Researcher: The target is a helix-turn-helix transcriptional regulator from Actinomycetes, possibly a single domain of it. The binder is an antibody Fv directed at a patch of helices and loops, and each chain is numbered sequentially.

Target: MRLSQTETWLPQPDLARVDVGTVLQALSDPVRLRIVRLLDATGEGSCTTLDVPVKHSTVSHHLRTLRESGVLATRLVGNTRLSRLRKDELERRFPGLLTSVLAATPPVATPEPA

Starting design: VH: EVQLQESGPSLVKPSQTLSLTCSVTGDSITREYWSWIRKFPGNKLEYMGYIGLSGRTYYHPSLKSRISITRDTSKNQYYLQLNSVTTEDTATYYCARLGQEYWGQGTSVTVSS VL: DIVLTQSPATLSVTPGDSVSLSCRASQSVSSYLHWYQQKSHESPRLLIKYVSQSLSGIPSRFSGSGSGTDFTLSINSVETEDFGMYFCQQSYSGPYTFGGGTKLEIK

Structure prediction before any mutation:
Amino acid sequence: MRLSQTETWLPQPDLARVDVGTVLQALSDPVRLRIVRLLDATGEGSCTTLDVPVKHSTVSHHLRTLRESGVLATRLVGNTRLSRLRKDELERRFPGLLTSVLAATPPVATPEPA
Amino acid sequence: EVQLQESGPSLVKPSQTLSLTCSVTGDSITREYWSWIRKFPGNKLEYMGYIGLSGRTYYHPSLKSRISITRDTSKNQYYLQLNSVTTEDTATYYCARLGQEYWGQGTSVTVSS
Amino acid sequence: DIVLTQSPATLSVTPGDSVSLSCRASQSVSSYLHWYQQKSHESPRLLIKYVSQSLSGIPSRFSGSGSGTDFTLSINSVETEDFGMYFCQQSYSGPYTFGGGTKLEIK
């Protein structure tokens, strides 16, 4: 039982009503894939703590896109927005989807464009 | 063909700082996330932390007060510093790319007087 | 912290035997469970991600199964090169943790 903690969840879709195409589209962007890999590695993150090569406002927009597609949930703890992957819910709704994407996501190995 | 190689002292005295280097070839350390992992006697593995694209770090909470991970992009190296070591820090230390598909060979470090 | 308990601690077999290694989690880790092999004087090698997804180049005799709290790594017809340590690792919730390992040794 937690005491003295205020926790509010931002709106997120019911995954039963989300098409797999919506999830795949949200995961198709390289920055969003990196965010998902980082959340998988660290558990939770915010636009200020996730180390991706874009501005914090852009990270915040990507986090909203992922949330609205059903990939992550965001909770408010005080004034901080903490996002995490909906790992159990995604596995129940789309068995193997997120884990296959995570397993198939290569590290950044491409040198700068020729 | 990414290769990682740890280097540093094999013996450190208690209360001193353990300093290790990871030399990376086949990839640029500025384009990925690079971690340190250690294996204690008795085969327990512990994830220590990583350094990311901008040089931002993540540290295991139990180590946060003593650990520092840094890098030198011109040498394509990243580093572990662990302060105030005790005999409990005796372990084999590995560098690894985040995702843990590429590991160094490991370096054995003993903390003893 | 999520504790991963591996059993047995040591498994002695003859090449050609088929074996199963157990990993049990103190709480559900969903499908976020991975298996590593470590041979003597080598670094760990990732074998299987997310319960059952083998990495490229891993022999087909290795397979994984399970979900939630109970996971199994199966080796069908053990070869001499397979002897060594096997660890499970969870990436469901931080801090990420490893099991204590199972030693697979020649009988």

Modeller: The site includes the target's Arg34 and Asp51, which face VH, and Asp40, Lys87 and Thr99, which face VL. However plausible, all structures and binding effects here are computed, not measured. Each mutant is compared with the incumbent, the best design so far.

Researcher: What does VH Leu53→Ser/VL Tyr32→His do? The leucine touches target Arg34 and Pro53, and the tyrosine Asp40, Lys87 and Thr99.

Modeller: Computed binding goes down sharply, and no reliable complex emerges. Both side chains shrink and become more polar, so lost packing is a plausible cause.

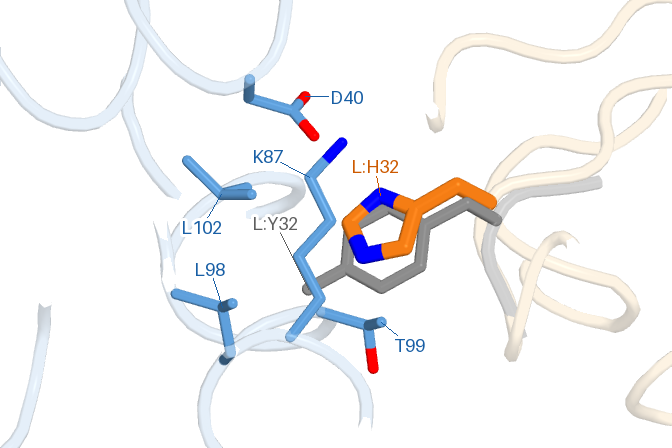
VL Tyr32→His near target Asp40, Lys87 and Thr99, with the old side chain gray, the new orange and target residues blue. The close-ups each come from a single predicted structure, whose polar contacts are dashed; the text counts only contacts that most of the models share.

Researcher: And VH Tyr50→Ser/VL Ser31→Asn? The tyrosine rests on target Thr42, while the serine grazes Glu91 and Thr99.

Modeller: The modelled interface deteriorates badly, leaving the binder's position uncertain. Losing the ring probably costs more than altering a marginal serine, though the two are not separated.

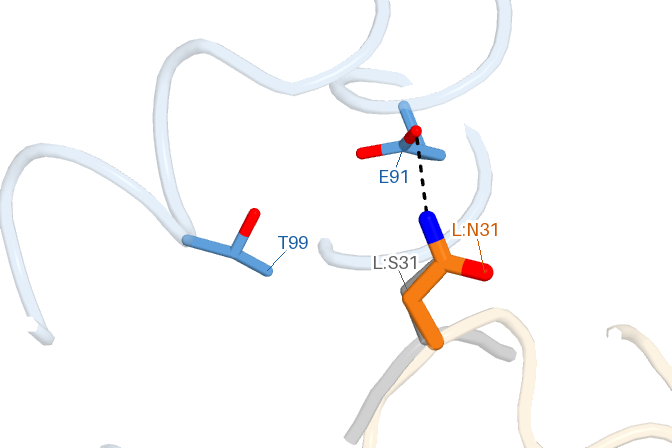
VL Ser31→Asn with target Glu91 and Thr99.

Researcher: Take VL Ser30→Asp/VL Tyr92→Met. The serine skims target Lys87, Asp88 and Glu91; the tyrosine lies against the first two.

Modeller: This is computed to be highly unfavorable, with no dependable arrangement. The aspartate may be repelled by the target's two acids, and methionine may replace the ring poorly.

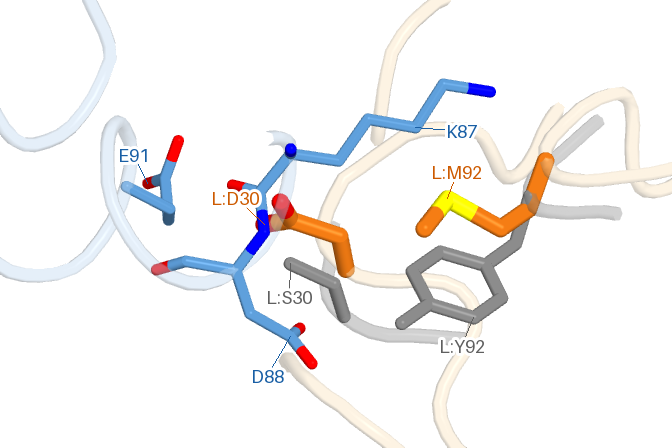
VL Ser30→Asp/VL Tyr92→Met, overlaid on the incumbent's pose, with target Lys87, Asp88 and Glu91.

Researcher: What about VH Tyr33→Asp/VL Gln53→Ile? The tyrosine contacts target Arg34, Leu38 and Asp51, and the glutamine brushes Thr99, Ser100 and Ala103.

Modeller: Computed binding goes up, making this the incumbent. VH Asp33 forms a salt bridge with Arg34, and VL Ile53 settles against Ala103. Together these apparently outweigh the aspartate's closeness to Asp51 and the loss of VH Glu32's salt bridge with target Arg37.

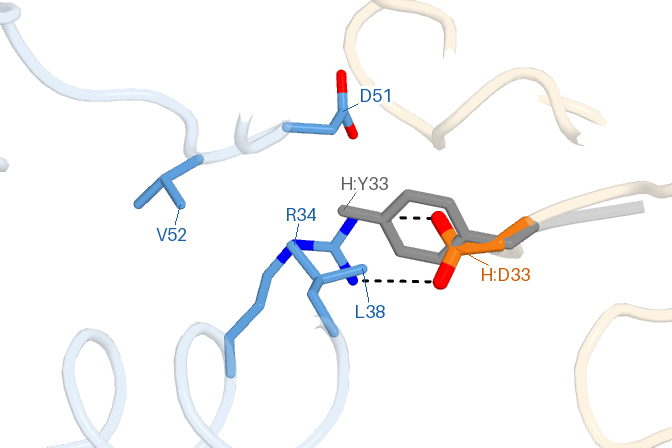
VH Tyr33→Asp with target Arg34, Leu38 and Asp51.

Researcher: How does VH Tyr50→Asp/VH Arg56→Asn fare? The tyrosine now covers target Leu38 and Thr42, and the arginine hydrogen-bonds to Leu50, Asp51 and His56.

Modeller: It is predicted to diminish binding greatly, and no convincing complex forms. Removing a positive charge and adding a negative one probably suits the surface around Asp51 poorly, and a ring is lost too.

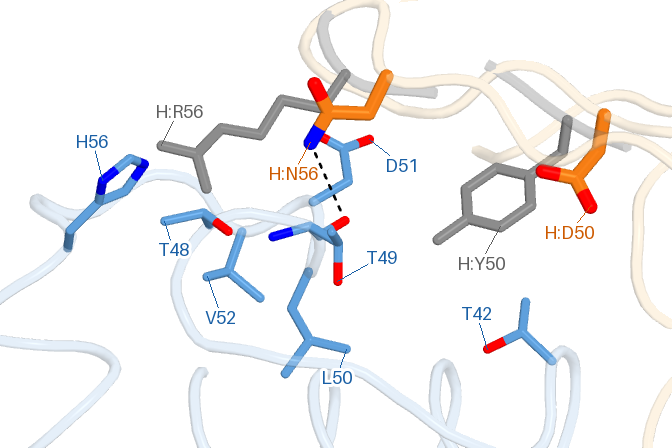
VH Tyr50→Asp/VH Arg56→Asn with target Thr42, Leu50, Asp51 and His56.

Researcher: Consider VH Gly52→Tyr/VL Tyr92→Phe. The glycine hardly reaches target Asp51, and the tyrosine sits on Lys87 and Asp88.

Modeller: Computed binding holds about level, so the incumbent stays. VL Phe92 keeps both contacts, suggesting the hydroxyl is dispensable. VH Tyr52 hydrogen-bonds to the target's Thr49 backbone and VH Arg56 gains a salt bridge with Asp51, but VH Leu53 loses its backbone bond there, perhaps offsetting the gains.

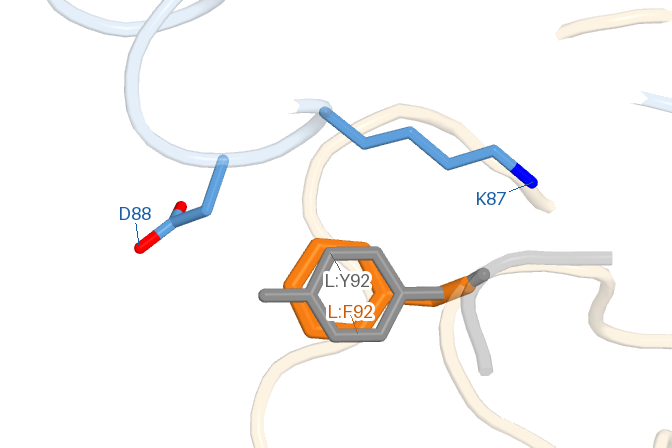
VL Tyr92→Phe with target Lys87 and Asp88.

Researcher: What happens with VH Leu98→Ile/VL Tyr50→Trp? The leucine meets target Ala41; the tyrosine hydrogen-bonds to Asp40 and lies along Thr99, Leu102 and Ala103.

Modeller: The modelled interface deteriorates severely, with no trustworthy placement. Tryptophan lacks the hydroxyl and may be too bulky, while isoleucine's branching close to the backbone could also disturb the fit.

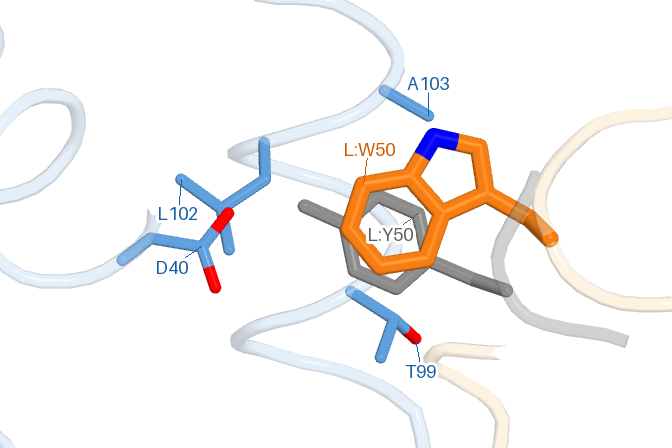
VL Tyr50→Trp with target Asp40, Thr99, Leu102 and Ala103.

Researcher: And VH Leu53→Tyr/VH Gly99→Ile? The leucine touches target Arg34 and bonds through its backbone to Asp51. The glycine has no lasting contact.

Modeller: The pair is predicted to boost binding and is carried forward. VH Tyr53 preserves both interactions, VH Ile99 reaches target Arg37, and VH Gln100 now meets Pro106. The larger side chains probably bury more surface, though neither can be credited alone.

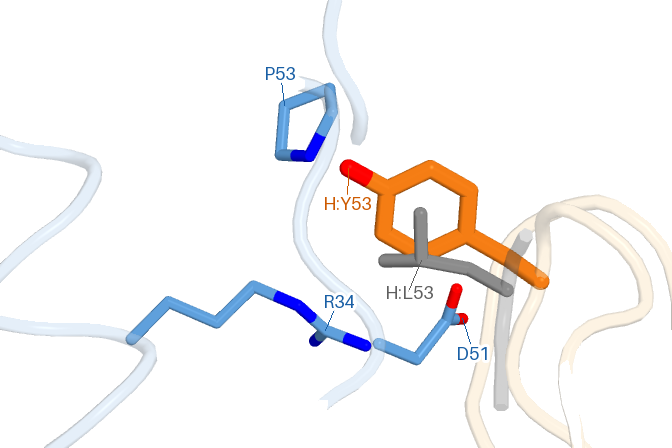
VH Leu53→Tyr with target Arg34, Asp51 and Pro53.

Researcher: What of VH Asp33→Val/VL Tyr96→Asn? The aspartate pairs with target Arg34, and the tyrosine hydrogen-bonds to Lys87 and the backbones of Asp40 and Gly43.

Modeller: Computed binding goes down steeply. VH Val33 only grazes Arg34 and Leu38, and VL Asn96 makes just a bond to the Ala41 backbone. Losing the salt bridge and the tyrosine's hydrogen-bond network together likely explains the drop.

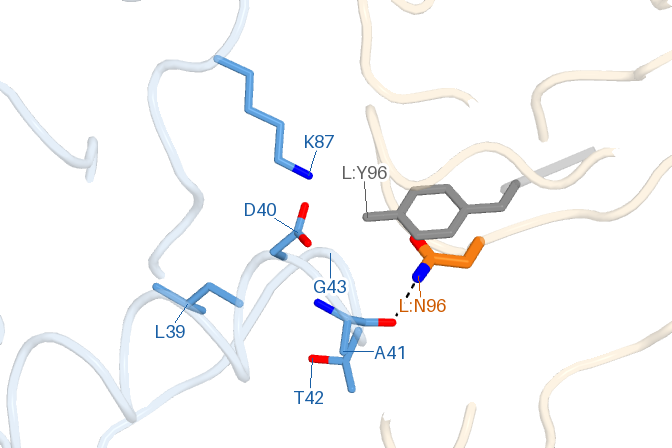
VL Tyr96→Asn with target Asp40, Ala41, Gly43 and Lys87.

Researcher: Take VH Ser54→Leu/VL Gly94→Ala. The serine hydrogen-bonds to target Asp51 through both side chain and backbone, while the glycine touches nothing consistently.

Modeller: The modelled interface improves, and this mutant becomes the incumbent. VH Leu54 keeps the backbone bond and spreads over target Asp51, Val52 and Pro53, whereas VL Ala94 just brushes Gly43. Nonpolar cover of that loop seems worth more than the serine's hydroxyl.

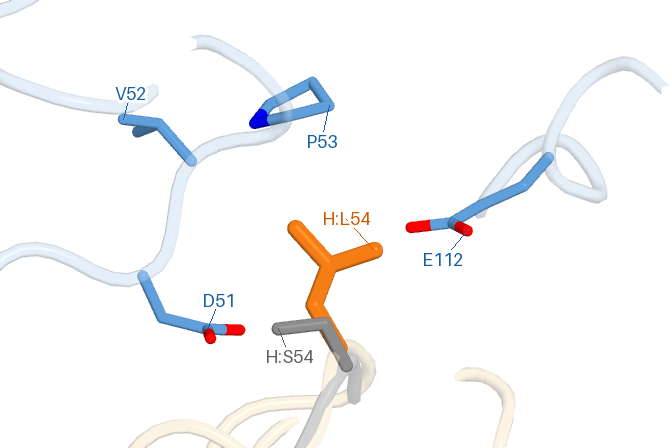
VH Ser54→Leu with target Asp51, Val52 and Pro53.

Researcher: How about VH Leu54→Phe/VL Tyr32→Glu? The leucine covers that loop, and the tyrosine leans on target Lys87 and Thr99.

Modeller: The combination is computed to be strongly unfavorable. VH Phe54 retains the leucine's contacts. VL Glu32 gains a salt bridge with Lys87 and a hydrogen bond to Thr99, but sits near the like-charged Asp40, and VH residues 98 to 100 lose packing. Repulsion and the missing ring may outweigh the new bonds.

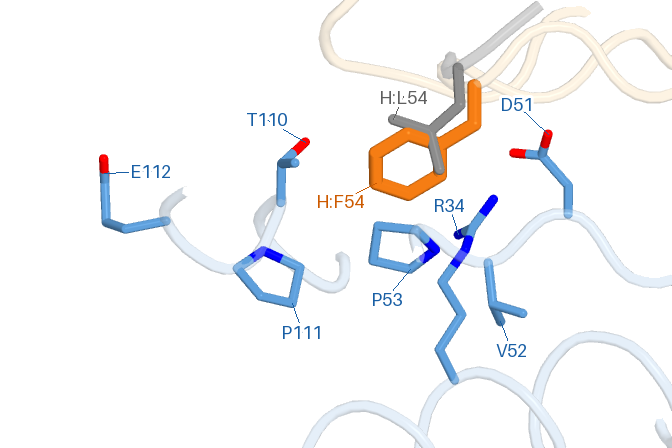
VH Leu54→Phe with target Asp51, Val52 and Pro53.

Researcher: And VH Gly52→Asp/VH Arg56→Ser? The glycine lightly touches target Arg34 and Asp51; the arginine lies on Asp51 and bonds to it and the Val52 backbone.

Modeller: Computed binding goes down heavily, and the pose is unresolved. Tyrosine fits at VH 52, so size alone is an unlikely cause. Adding an acid beside Asp51 while removing the arginine is more suspect.

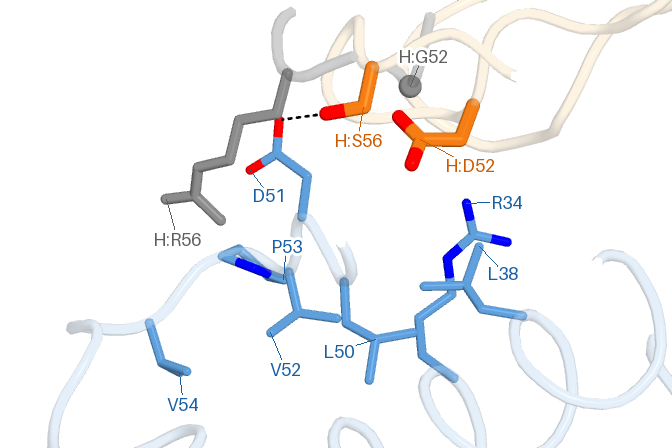
VH Gly52→Asp/VH Arg56→Ser with target Arg34, Asp51 and Val52.

Researcher: What does VH Leu54→Tyr/VL Tyr92→Arg do? The leucine spans target Asp51 to Pro53, and the tyrosine contacts Lys87 and Asp88.

Modeller: Predicted binding is essentially unchanged, and the incumbent remains. VH Tyr54 adds a contact with Arg34 as VH Tyr53 loses its own. VL Arg92 gives up Lys87 but forms a salt bridge with Asp88. These look like even trades.

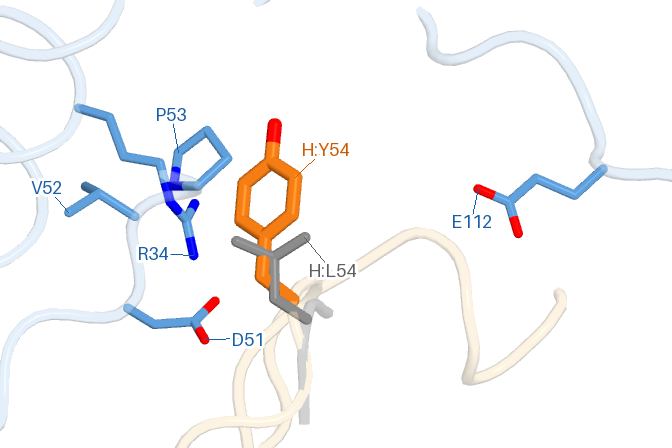
VH Leu54→Tyr with target Arg34, Asp51, Val52 and Pro53.

Researcher: Consider VH Leu54→Ile/VL Tyr32→Phe, where the leucine again covers target Asp51 to Pro53, and the tyrosine Lys87 and Thr99.

Modeller: Conservative as they look, these mutations are predicted to diminish binding drastically, leaving no credible complex. The known contacts do not explain it. Isoleucine's branching or the missing hydroxyl could matter.

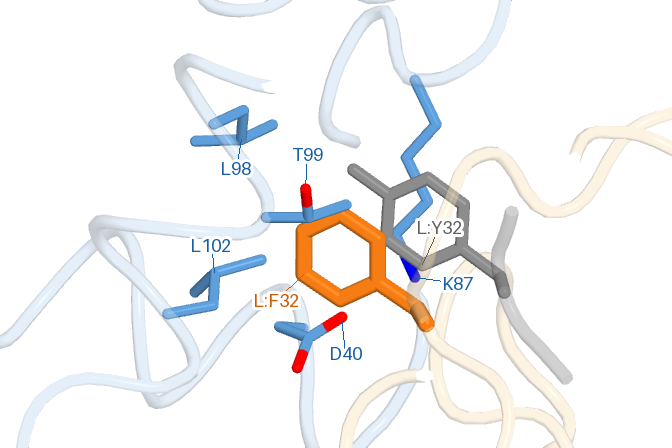
VL Tyr32→Phe, overlaid on the incumbent's pose, with target Asp40, Lys87 and Thr99.

Researcher: And VH Tyr53→Lys/VL Tyr92→Glu? The VH tyrosine touches target Arg34 and Ala109, with a backbone bond to Asp51; the VL one touches Lys87 and Asp88.

Modeller: The modelled interface deteriorates greatly, with no settled pose. Each mutation may put like charges together, lysine beside Arg34 and glutamate beside Asp88.

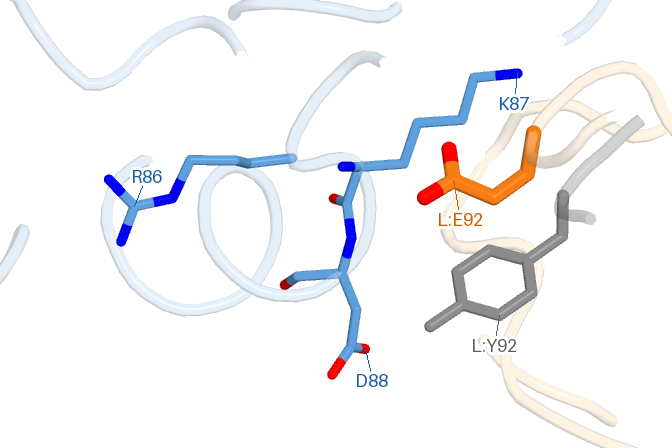
VL Tyr92→Glu, overlaid on the incumbent's pose, with target Arg86, Lys87 and Asp88.

Researcher: Which design comes out best overall?

Modeller: The one carrying VH Tyr33→Asp/VH Leu53→Tyr/VH Ser54→Leu/VH Gly99→Ile/VL Gln53→Ile/VL Gly94→Ala. Its interface is confidently modelled, and its computed binding is far above the starting design's.

Its sequence: VH: EVQLQESGPSLVKPSQTLSLTCSVTGDSITREDWSWIRKFPGNKLEYMGYIGYLGRTYYHPSLKSRISITRDTSKNQYYLQLNSVTTEDTATYYCARLIQEYWGQGTSVTVSS VL: DIVLTQSPATLSVTPGDSVSLSCRASQSVSSYLHWYQQKSHESPRLLIKYVSISLSGIPSRFSGSGSGTDFTLSINSVETEDFGMYFCQQSYSAPYTFGGGTKLEIK

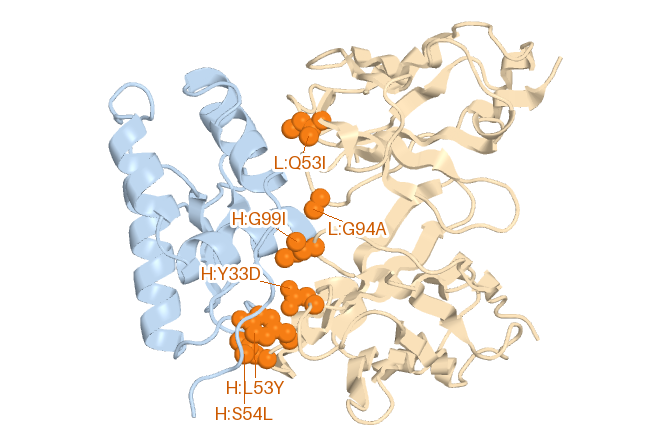
The whole final complex, with the target pale blue, the binder pale orange and side chains that differ from the start as orange spheres.

Researcher: What does this target want from a binder?

Modeller: Since the mutations come in pairs, individual preferences are inferred. Around target Arg34 and the Asp51 loop, the predictions favor an acid at VH 33, tyrosine at VH 53, leucine or perhaps tyrosine at VH 54, and arginine at VH 56. They favor nonpolar packing from VH Leu98, VH Ile99 and VL Ile53 against target Ala41, Pro106 and Ala103 respectively.

They also favor keeping the tyrosines at VH 50, VL 32, VL 50 and VL 96, which pack or hydrogen-bond around target Asp40, Thr42, Lys87 and Thr99. VL 92 is more tolerant, accepting phenylalanine or arginine beside Asp88.

They disfavor shrinking the contacting rings, apart from VH 33, placing a positive charge beside Arg34, and adding acids near Asp40, Asp88 or Glu91. An acid near Asp51 appears acceptable only where it also pairs with Arg34, as VH Asp33 does.